Antibody Fv designs against the addiction module toxin RelE

Target, bacterial RelE: MSRIVTFYKTIDGRCPIQYFLDSLPSKVTQKVTWILSLLEDLDVVPSSYFKKLVGTEEIWECRIQFGSNAYRIFCFFVDNSVIVLTHGFIKKSQKIPKYEIEKAEAYRRDFLERRKRHE

Starting Fv, numbered sequentially along each chain: VH: EVQLVESGGGLVKPGGSLRLSCAASGFTFSIHRMNWVRQAPGKGLEWVGRIKSKGNGAPTDYAAPVKGRFTISRDDSKNTLYLQMNSLKSEDTAVYYCTTEGISVRSYNGLAYWGQGTLVTVSS VL: QSVLTQPPSVSGAPGQRVTISCTGSSSNIGGGNWVYWYQQLPGTAPKLIIYGNSNRPSGVPDRFSASKSGPSASLAITGLQAEDEADYYCQSYDDSLGDAEVFGTGTKVTVL

Predicted complex (target, then binder):
Amino acid sequence: MSRIVTFYKTIDGRCPIQYFLDSLPSKVTQKVTWILSLLEDLDVVPSSYFKKLVGTEEIWECRIQFGSNAYRIFCFFVDNSVIVLTHGFIKKSQKIPKYEIEKAEAYRRDFLERRKRHE
Amino acid sequence: EVQLVESGGGLVKPGGSLRLSCAASGFTFSIHRMNWVRQAPGKGLEWVGRIKSKGNGAPTDYAAPVKGRFTISRDDSKNTLYLQMNSLKSEDTAVYYCTTEGISVRSYNGLAYWGQGTLVTVSS
Amino acid sequence: QSVLTQPPSVSGAPGQRVTISCTGSSSNIGGGNWVYWYQQLPGTAPKLIIYGNSNRPSGVPDRFSASKSGPSASLAITGLQAEDEADYYCQSYDDSLGDAEVFGTGTKVTVL
């Protein structure tokens, strides 16, 4: 069972996850893309790389450690076979800022509302 | 379909200037980093430089042989990448390609799309 | 500046296997940067045939394969065909040059 990983885009064509990936050193983006490929290839992805975000119903986090930095990419599922990446950030503290969660939830809502209009 | 079309090549004397353009279509140009790669006649590929998205401030990086002489810019409203070449030397004679990286998670950082190139000849 | 080293040429008869080496340094391949391979047919732009060390884009035959070990990478072509006659380049990123892209010196594959 393979999945498809795709990027959320705003209505005006901006792509927050692409801007994040573009901001990173090449070694980091290489590791990020390897971990994202696991989401497409593995039926069960180890929780060290991928887990549901506690306190949300629909948001998942992709977890990347590289050197001293902990990177996070938020995403959500569509139809159990499509994973939509919303955005990424560097985790600066033990707790994920609430505004990052709210951002992912807003992107998910926008995606689903626009999908309904075109269906 | 993704398309990249270079233009503006030609014959120029040493010390001269030339501006190349690359018209892009079939993808969201504004979110992708863009590259110039050149190939002297009968020689190998050589990276010239890169410009990142405007969302990241459009920073540029250059190969040492062209740093200070070449400038990469982009106009996202026209889906166009530019290469301004100043103080041209005979060793700048090459076919110039514009390229962009792959748009899938598996091919990120690979140069998946290439134009057909435009020839620049620097000769007396 | 930095360049990845490839043999200038390799040759094989139809149906044979040829390999192309690509040797870098600790600032590029040996430092963990990934390797990409390009095929350039005569008079055409390069085409990406291997990404992320060993993956094939859609449409690239499975007789092309690649691997990476330490500072070196290798491209293999099995079942060599006349249409494989081309120039082949490896490419990576170099840490010492601010993530500059670096290409290999290129290898001409000749089908005998």

All structures and binding effects here are computed predictions, not measurements.

Variant 1. VH Gly55→Tyr/Asn56→Asp/Tyr108→Phe leaves a much weaker predicted binder than the starting design, which remains the lead. No reliable pose emerges. Originally, VH Asn56 hydrogen-bonds to target Asp22 and the Tyr19 backbone, while VH Tyr108 lies against target Leu21, Thr29 and Thr33 and bonds to the Asp22 backbone. Adding a negative charge near Asp22, removing the hydroxyl or crowding Tyr19 could each contribute.

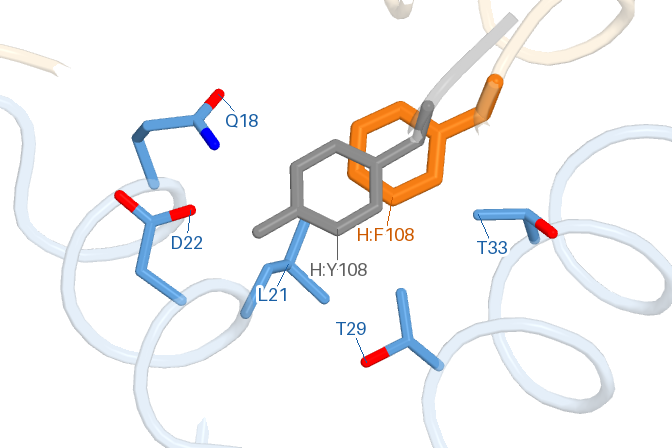
VH Tyr108→Phe near target Leu21, Asp22, Thr29 and Thr33, with the old side chain gray, the new one orange and target residues blue. In every panel, a dashed line is a polar contact in that particular model; the text follows the consensus of the predictions, so the two can differ.

Variant 2. With VL Trp34→Gly, the modelled hold on the target is neither firmer nor looser than the current lead's. This CDR-L1 position stops packing against target Gln30 and Trp34 but keeps its backbone hydrogen bond to Gln30, and VL Asn33 loses its own bond to Gln30. The indole seems to contribute little in this background. The edit is not kept.

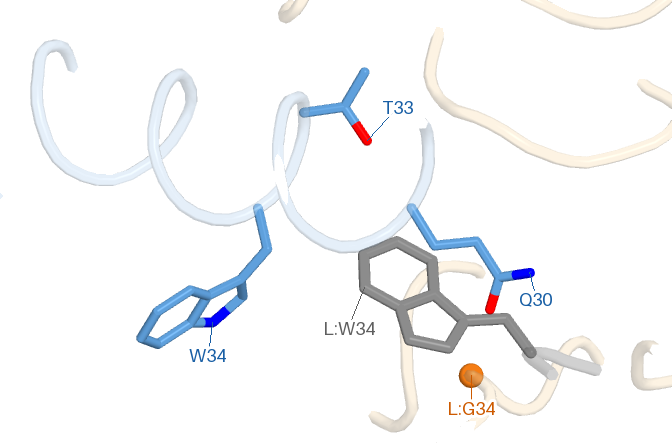
VL Trp34→Gly beside target Gln30, Thr33 and Trp34.

Variant 3. The predicted affinity of VH Ile103→Leu/VL Asn33→Ile/VL Asp95→Ile increases, making it the current lead. VL Ile33 still rests against target Lys27 but gives up the hydrogen bond to Gln30. VL Ile95 loses the Lys27 salt bridge, and VH 103 has no stable contact either way. Elsewhere, hydrogen bonds form from VH Thr28 to target Lys9 and from VH Tyr108 to Asp22, while VH Arg33 and Lys52 lose some contact with Asp22. The lost polar contacts may have barely repaid the cost of shedding water, but no single edit can be credited.

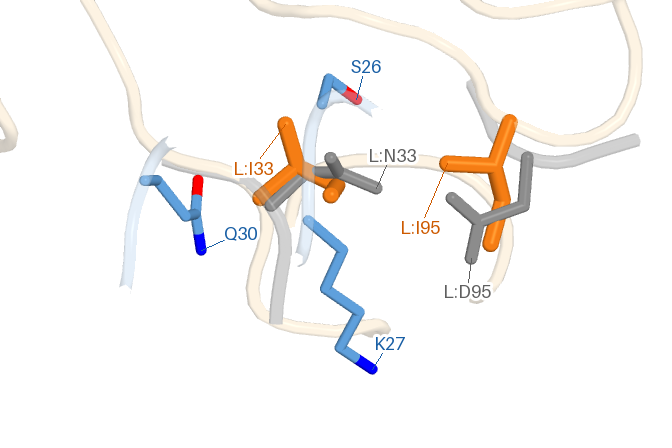
VL Asn33→Ile/Asp95→Ile near target Ser26, Lys27 and Gln30.

Variant 4. In VH Asn56→Thr/VH Arg106→Phe/VL Gly31→Ser, the computed interaction is greatly weakened, and the lead stands. The Fv adopts a different pose. VH Arg106 had formed salt bridges with target Glu40 and Asp41; Phe instead lies against a patch including Val5, Phe7 and Leu36. VH 56 leaves target Tyr19 for Asp41 and Leu42, and VL 31 loses its backbone bond to Lys27. Losing the charge pairing plausibly helps unseat the Fv, though the edits are not separated.

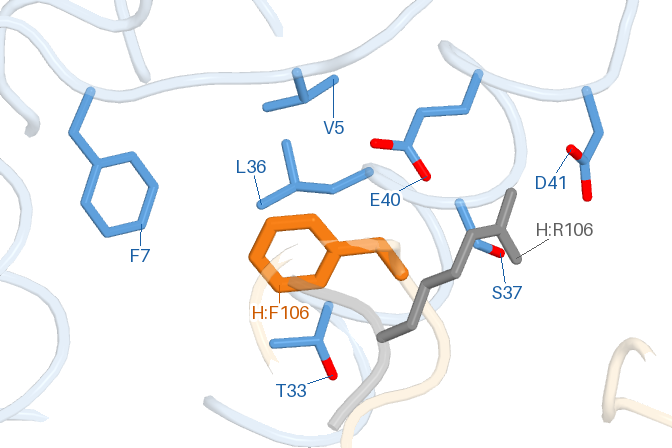
VH Arg106→Phe with target Val5, Phe7, Leu36, Glu40 and Asp41.

Variant 5. VH His32→Leu/VH Lys52→Tyr/VL Gly32→Glu probably brings a large loss in predicted affinity and is dropped. VH Lys52 had hydrogen-bonded to the target Asp22 backbone; Tyr only leans against that residue and removes a positive charge beside it. VL Glu32 loses glycine's backbone bond to target Gln30 with nothing in its place. VH 32 only grazes target Gln18 before and after, so the other edits are the likelier causes.

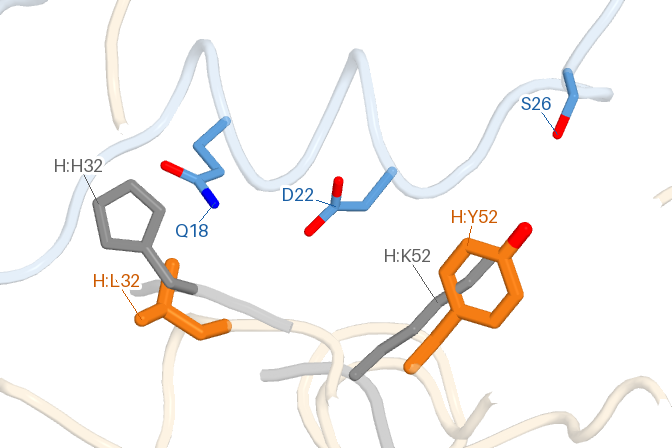
VH Lys52→Tyr/His32→Leu near target Gln18, Asp22 and Ser26.

Variant 6. VH Asn109→Phe is predicted to associate more readily and becomes the current lead. In CDR-H3, Asn109 had only brushed target Thr29, whereas the ring settles against both Thr29 and Gln30. VH Arg33 and Asn56 also close on target Asp22, and VH Leu103 reaches Gln18, although the Lys9 bond and CDR-L1 contacts with Lys27 lapse. The ring probably fills spare room against the helix, where even polar residues offer carbon atoms to cover.

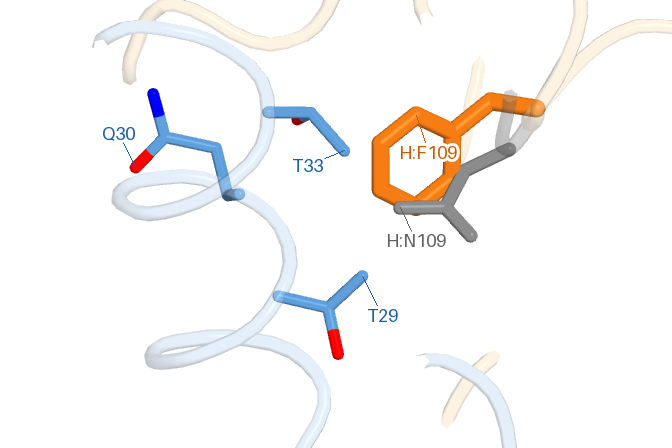
VH Asn109→Phe beside target Thr29, Gln30 and Thr33.

Variant 7. VH Arg33→His leaves a far weaker binder in the model, so Arg stays. Histidine still touches and hydrogen-bonds to target Asp22, but the salt bridge is gone. VH Arg106 also loses its bond to the target Ser37 backbone, and VH Tyr108 comes away from Thr33. This isolated edit suggests that Asp22 needs a long, positively charged partner, which the shorter, mostly neutral histidine cannot supply.

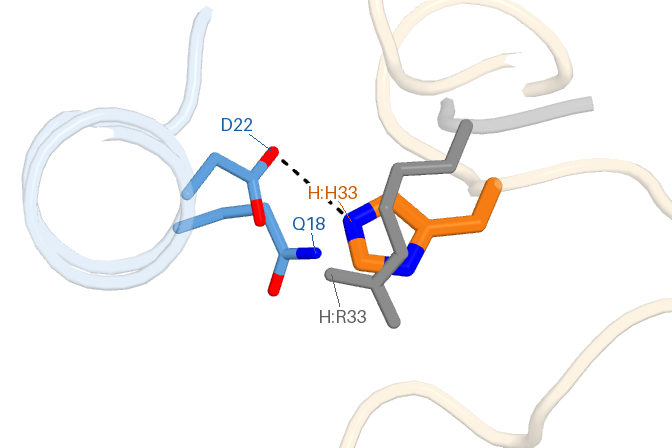
VH Arg33→His near target Gln18 and Asp22.

Variant 8. Against the current lead, the predicted hold of VH Thr28→Asp/VH Asn56→Asp/VL Gly31→Met is much looser, and it is set aside. VH Asn56 had bonded to the target Tyr19 backbone and nestled against Tyr19 and Asp22. Asp loses that donor group and puts a negative charge next to Asp22. The other edited positions have little target contact, so repulsion is the likeliest explanation, consistent with variant 1.

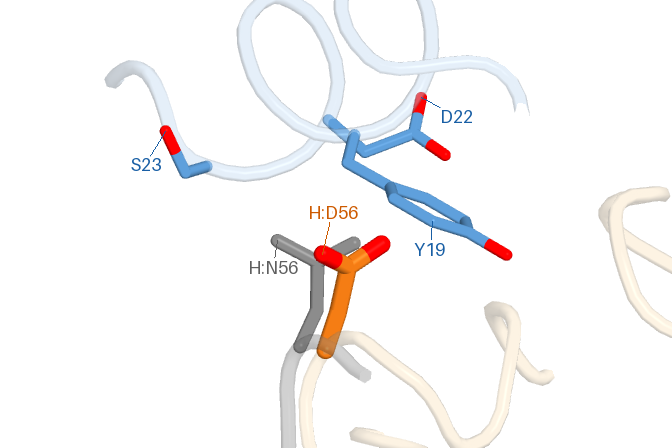
VH Asn56→Asp among target Tyr19, Asp22 and Ser23.

Variant 9. The computed affinity of VL Gly32→Thr increases, and it takes over as the current lead. Glycine's backbone bond to target Gln30 gives way to threonine packing against target Trp34. Nearby, VL Trp34 gains hydrogen bonds to target Gln30 and Thr33, and VH Lys52 regains its packing against Asp22. A small branched side chain seems to cover the target's indole and seat CDR-L1 better, whereas the longer, charged Glu of variant 5 found no contact.

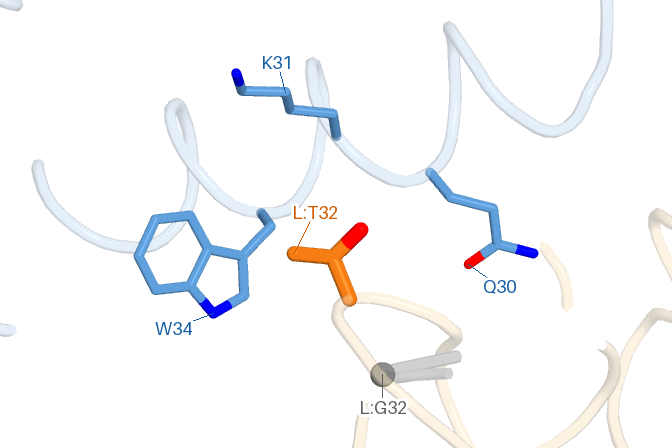
VL Gly32→Thr near target Gln30, Lys31 and Trp34.

Variant 10. In VL Tyr93→Leu, the predicted interaction is weakened, so Tyr is retained. Leucine keeps this CDR-L3 position's contact with target Ser26 and adds Gln30, while VH Asn56 shifts its hydrogen bond from the target Tyr19 backbone to that of Ser23. The contacts do not clearly explain the loss; the flat ring may simply fit better.

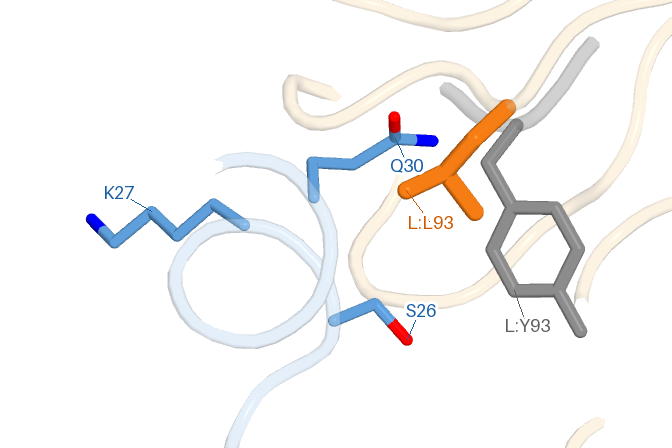
VL Tyr93→Leu beside target Ser26, Lys27 and Gln30.

Variant 11. VH Leu103→Ile probably makes no real difference to predicted affinity, and Leu stays. Either isomer sits against target Gln18, though VL Asp99 loses its packing on Ser26. Since this restores the starting residue, it suggests that the gain in variant 3 came mainly from the VL edits, with the caveat that the background has since changed.

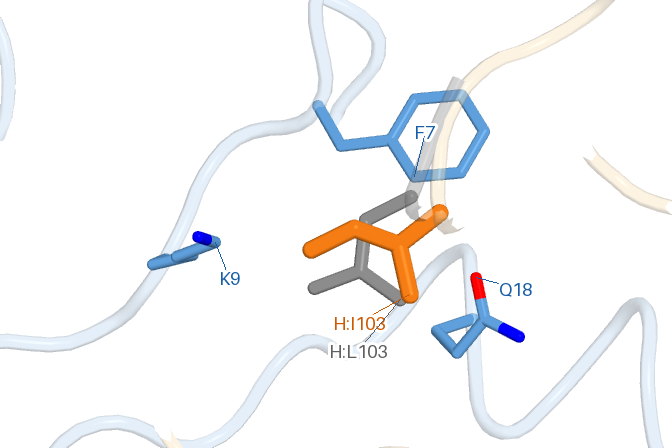
VH Leu103→Ile near target Phe7, Lys9 and Gln18.

Variant 12. VH Ile31→Thr/VL Trp34→Glu/VL Asp99→Leu is predicted to associate far less readily and is not kept. The pose changes: VL Glu34 moves to target Thr6, VL Leu99 moves to Ser2, Arg3 and Ile4, and VH 31 loses its faint contacts. In the lead, VL Trp34 covers target Thr33, Trp34 and Ser37, and VL Asp99 hydrogen-bonds to Ser26. Because Gly was tolerated at VL 34 earlier, the trouble may be the new charge, the indole's since-expanded role or the accompanying edits.

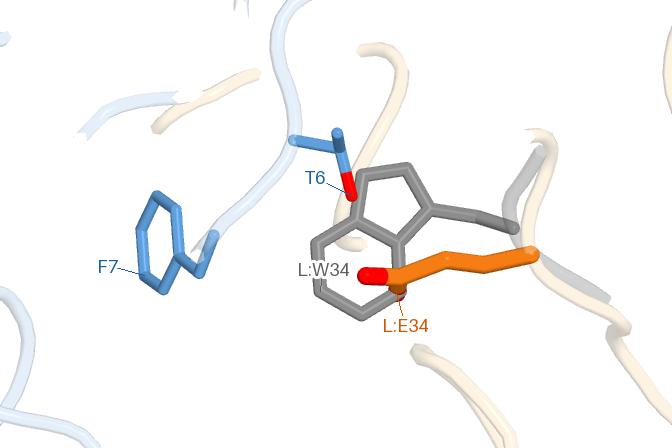
VL Trp34→Glu near target Thr6 and Phe7, with the old binder laid onto the new pose.

Variant 13. VH Ser104→His/VH Phe109→Ser/VL Asp99→Glu leaves a weaker predicted binder, and the lead is unchanged. VH His104 gains a hydrogen bond to target Glu40, and VL Glu99 keeps the Ser26 contacts while adding a backbone bond. However, VH Ser109 gives up the ring's packing against target Thr29 and Gln30, and VH Arg33 loses its Asp22 salt bridge. Those losses appear to outweigh the new bonds.

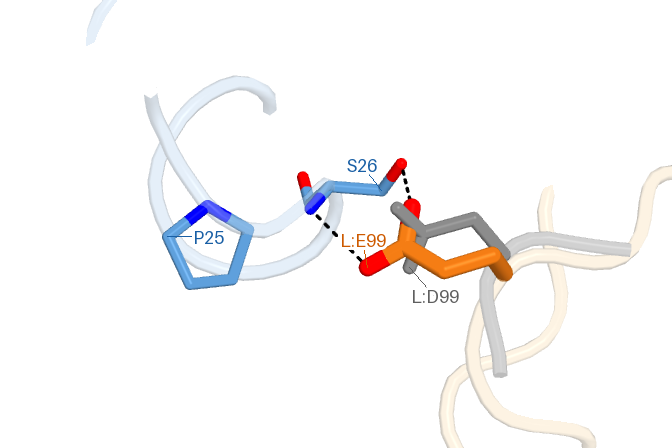
VL Asp99→Glu beside target Pro25 and Ser26.

Variant 14. With VL Ile95→Thr, the computed hold is about as firm as the current lead's, which keeps Ile. Both side chains lie against target Lys27, and no other contact changes. A neutral, branched residue seems sufficient here, without the full hydrophobic surface of isoleucine.

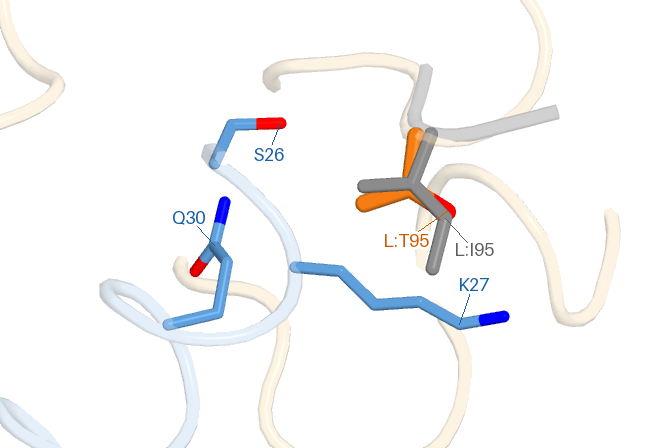
VL Ile95→Thr near target Ser26, Lys27 and Gln30.

Variant 15. The predicted affinity of VH Arg33→Pro/VL Ile33→Val/VL Tyr93→Phe decreases sharply, and none of these edits is kept. VH Pro33 touches target Asp22 but cannot form the salt bridge. VL Val33 draws back from target Gln30, while VL Phe93 keeps Ser26 and adds Lys27. Hydrogen bonds from VH Tyr108 to target Leu21 and from VL Trp34 to Thr33 also disappear. Given variant 7, losing the arginine could be enough to explain the drop.

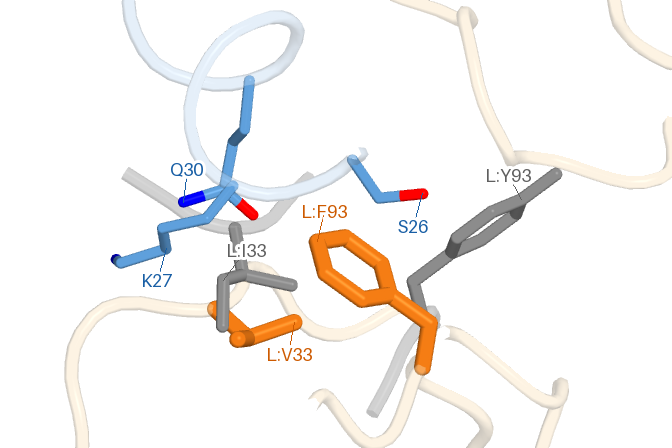
VL Tyr93→Phe/Ile33→Val near target Ser26, Lys27 and Gln30.

Variant 16. In VH Phe109→Gln, the modelled interaction is greatly weakened, so Phe stays. Glutamine hydrogen-bonds to target Gln30 but loses the packing against Thr29 and Gln30, and VH Asn56 loses its bond to the Tyr19 backbone. Together with the results for Asn and Ser, this suggests that the site rewards broad nonpolar coverage over a hydrogen bond.

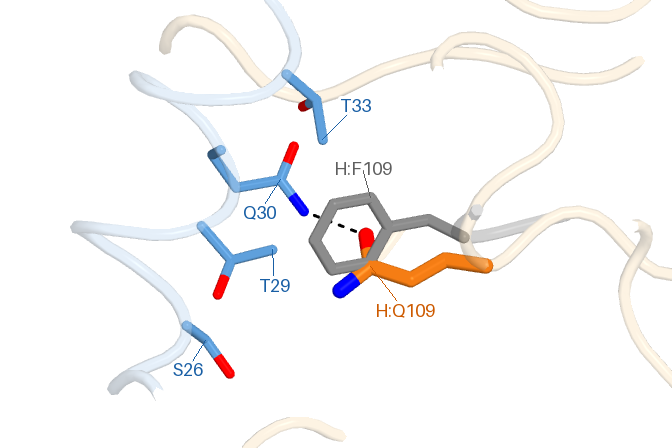
VH Phe109→Gln beside target Thr29, Gln30 and Thr33.

Variant 17. VH Val105→Thr probably costs some predicted affinity and is not adopted. Valine, in CDR-H3, fits among target Phe7, Thr33, Leu36 and Ser37, where a strand meets a helix. Threonine has nearly the same shape but keeps only Phe7 and Leu36. Its hydroxyl likely pays for entering a nonpolar site without finding a partner.

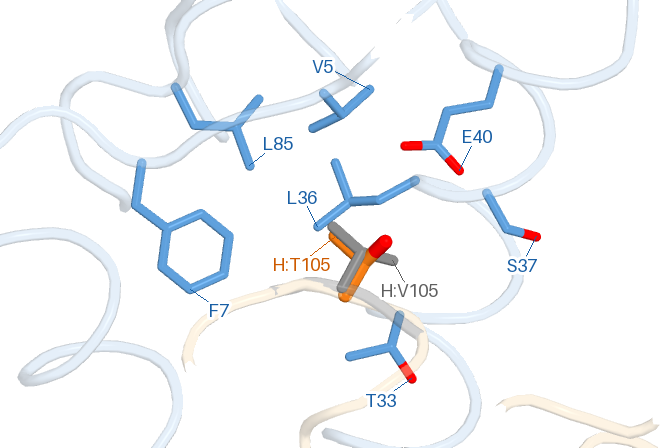
VH Val105→Thr among target Phe7, Thr33, Leu36 and Ser37.

The best design overall is variant 9, carrying VH Ile103→Leu/Asn109→Phe and VL Gly32→Thr/Asn33→Ile/Asp95→Ile. It is predicted to bind far better than the starting Fv, with a confidently modelled interface.

Final sequences: VH: EVQLVESGGGLVKPGGSLRLSCAASGFTFSIHRMNWVRQAPGKGLEWVGRIKSKGNGAPTDYAAPVKGRFTISRDDSKNTLYLQMNSLKSEDTAVYYCTTEGLSVRSYFGLAYWGQGTLVTVSS VL: QSVLTQPPSVSGAPGQRVTISCTGSSSNIGGTIWVYWYQQLPGTAPKLIIYGNSNRPSGVPDRFSASKSGPSASLAITGLQAEDEADYYCQSYDISLGDAEVFGTGTKVTVL

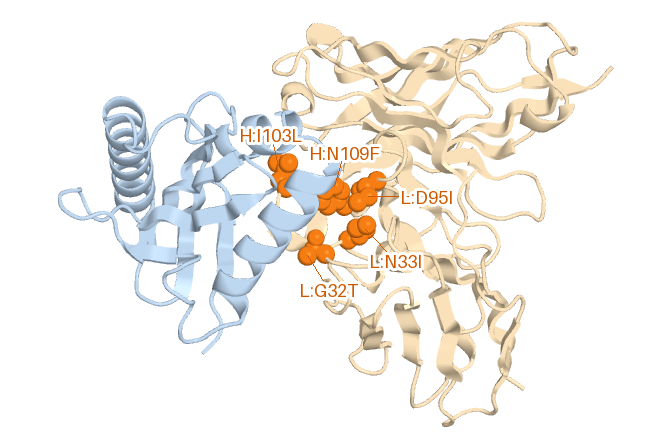
The final complex, with the target pale blue, the binder pale orange and side chains that differ from the start as orange spheres.

The predictions favor a binder that pairs charges with RelE's acidic residues and packs closely along the helix between them. Target Asp22 wants a cationic partner, most clearly VH Arg33, supported by VH Lys52, Asn56 and Tyr108. Target Glu40 and Asp41 pair with VH Arg106. The evidence for those supporting residues and for Arg106 comes only from contacts and combined edits.

Between these anchors, the models favor nonpolar VH Val105 against target Phe7 and Leu36, aromatic VH Phe109 over Thr29 and Gln30, and small, branched VL Thr32 against target Trp34. VL Tyr93 is preferred to Leu beside target Ser26. There is latitude at VH 103 (Leu or Ile) and VL 95 (Ile or Thr), and the salt bridge to target Lys27 appears dispensable. The predictions argue against placing an acid beside Asp22, removing the positive charge at VH 33, or putting polar side chains at VH 105 and 109.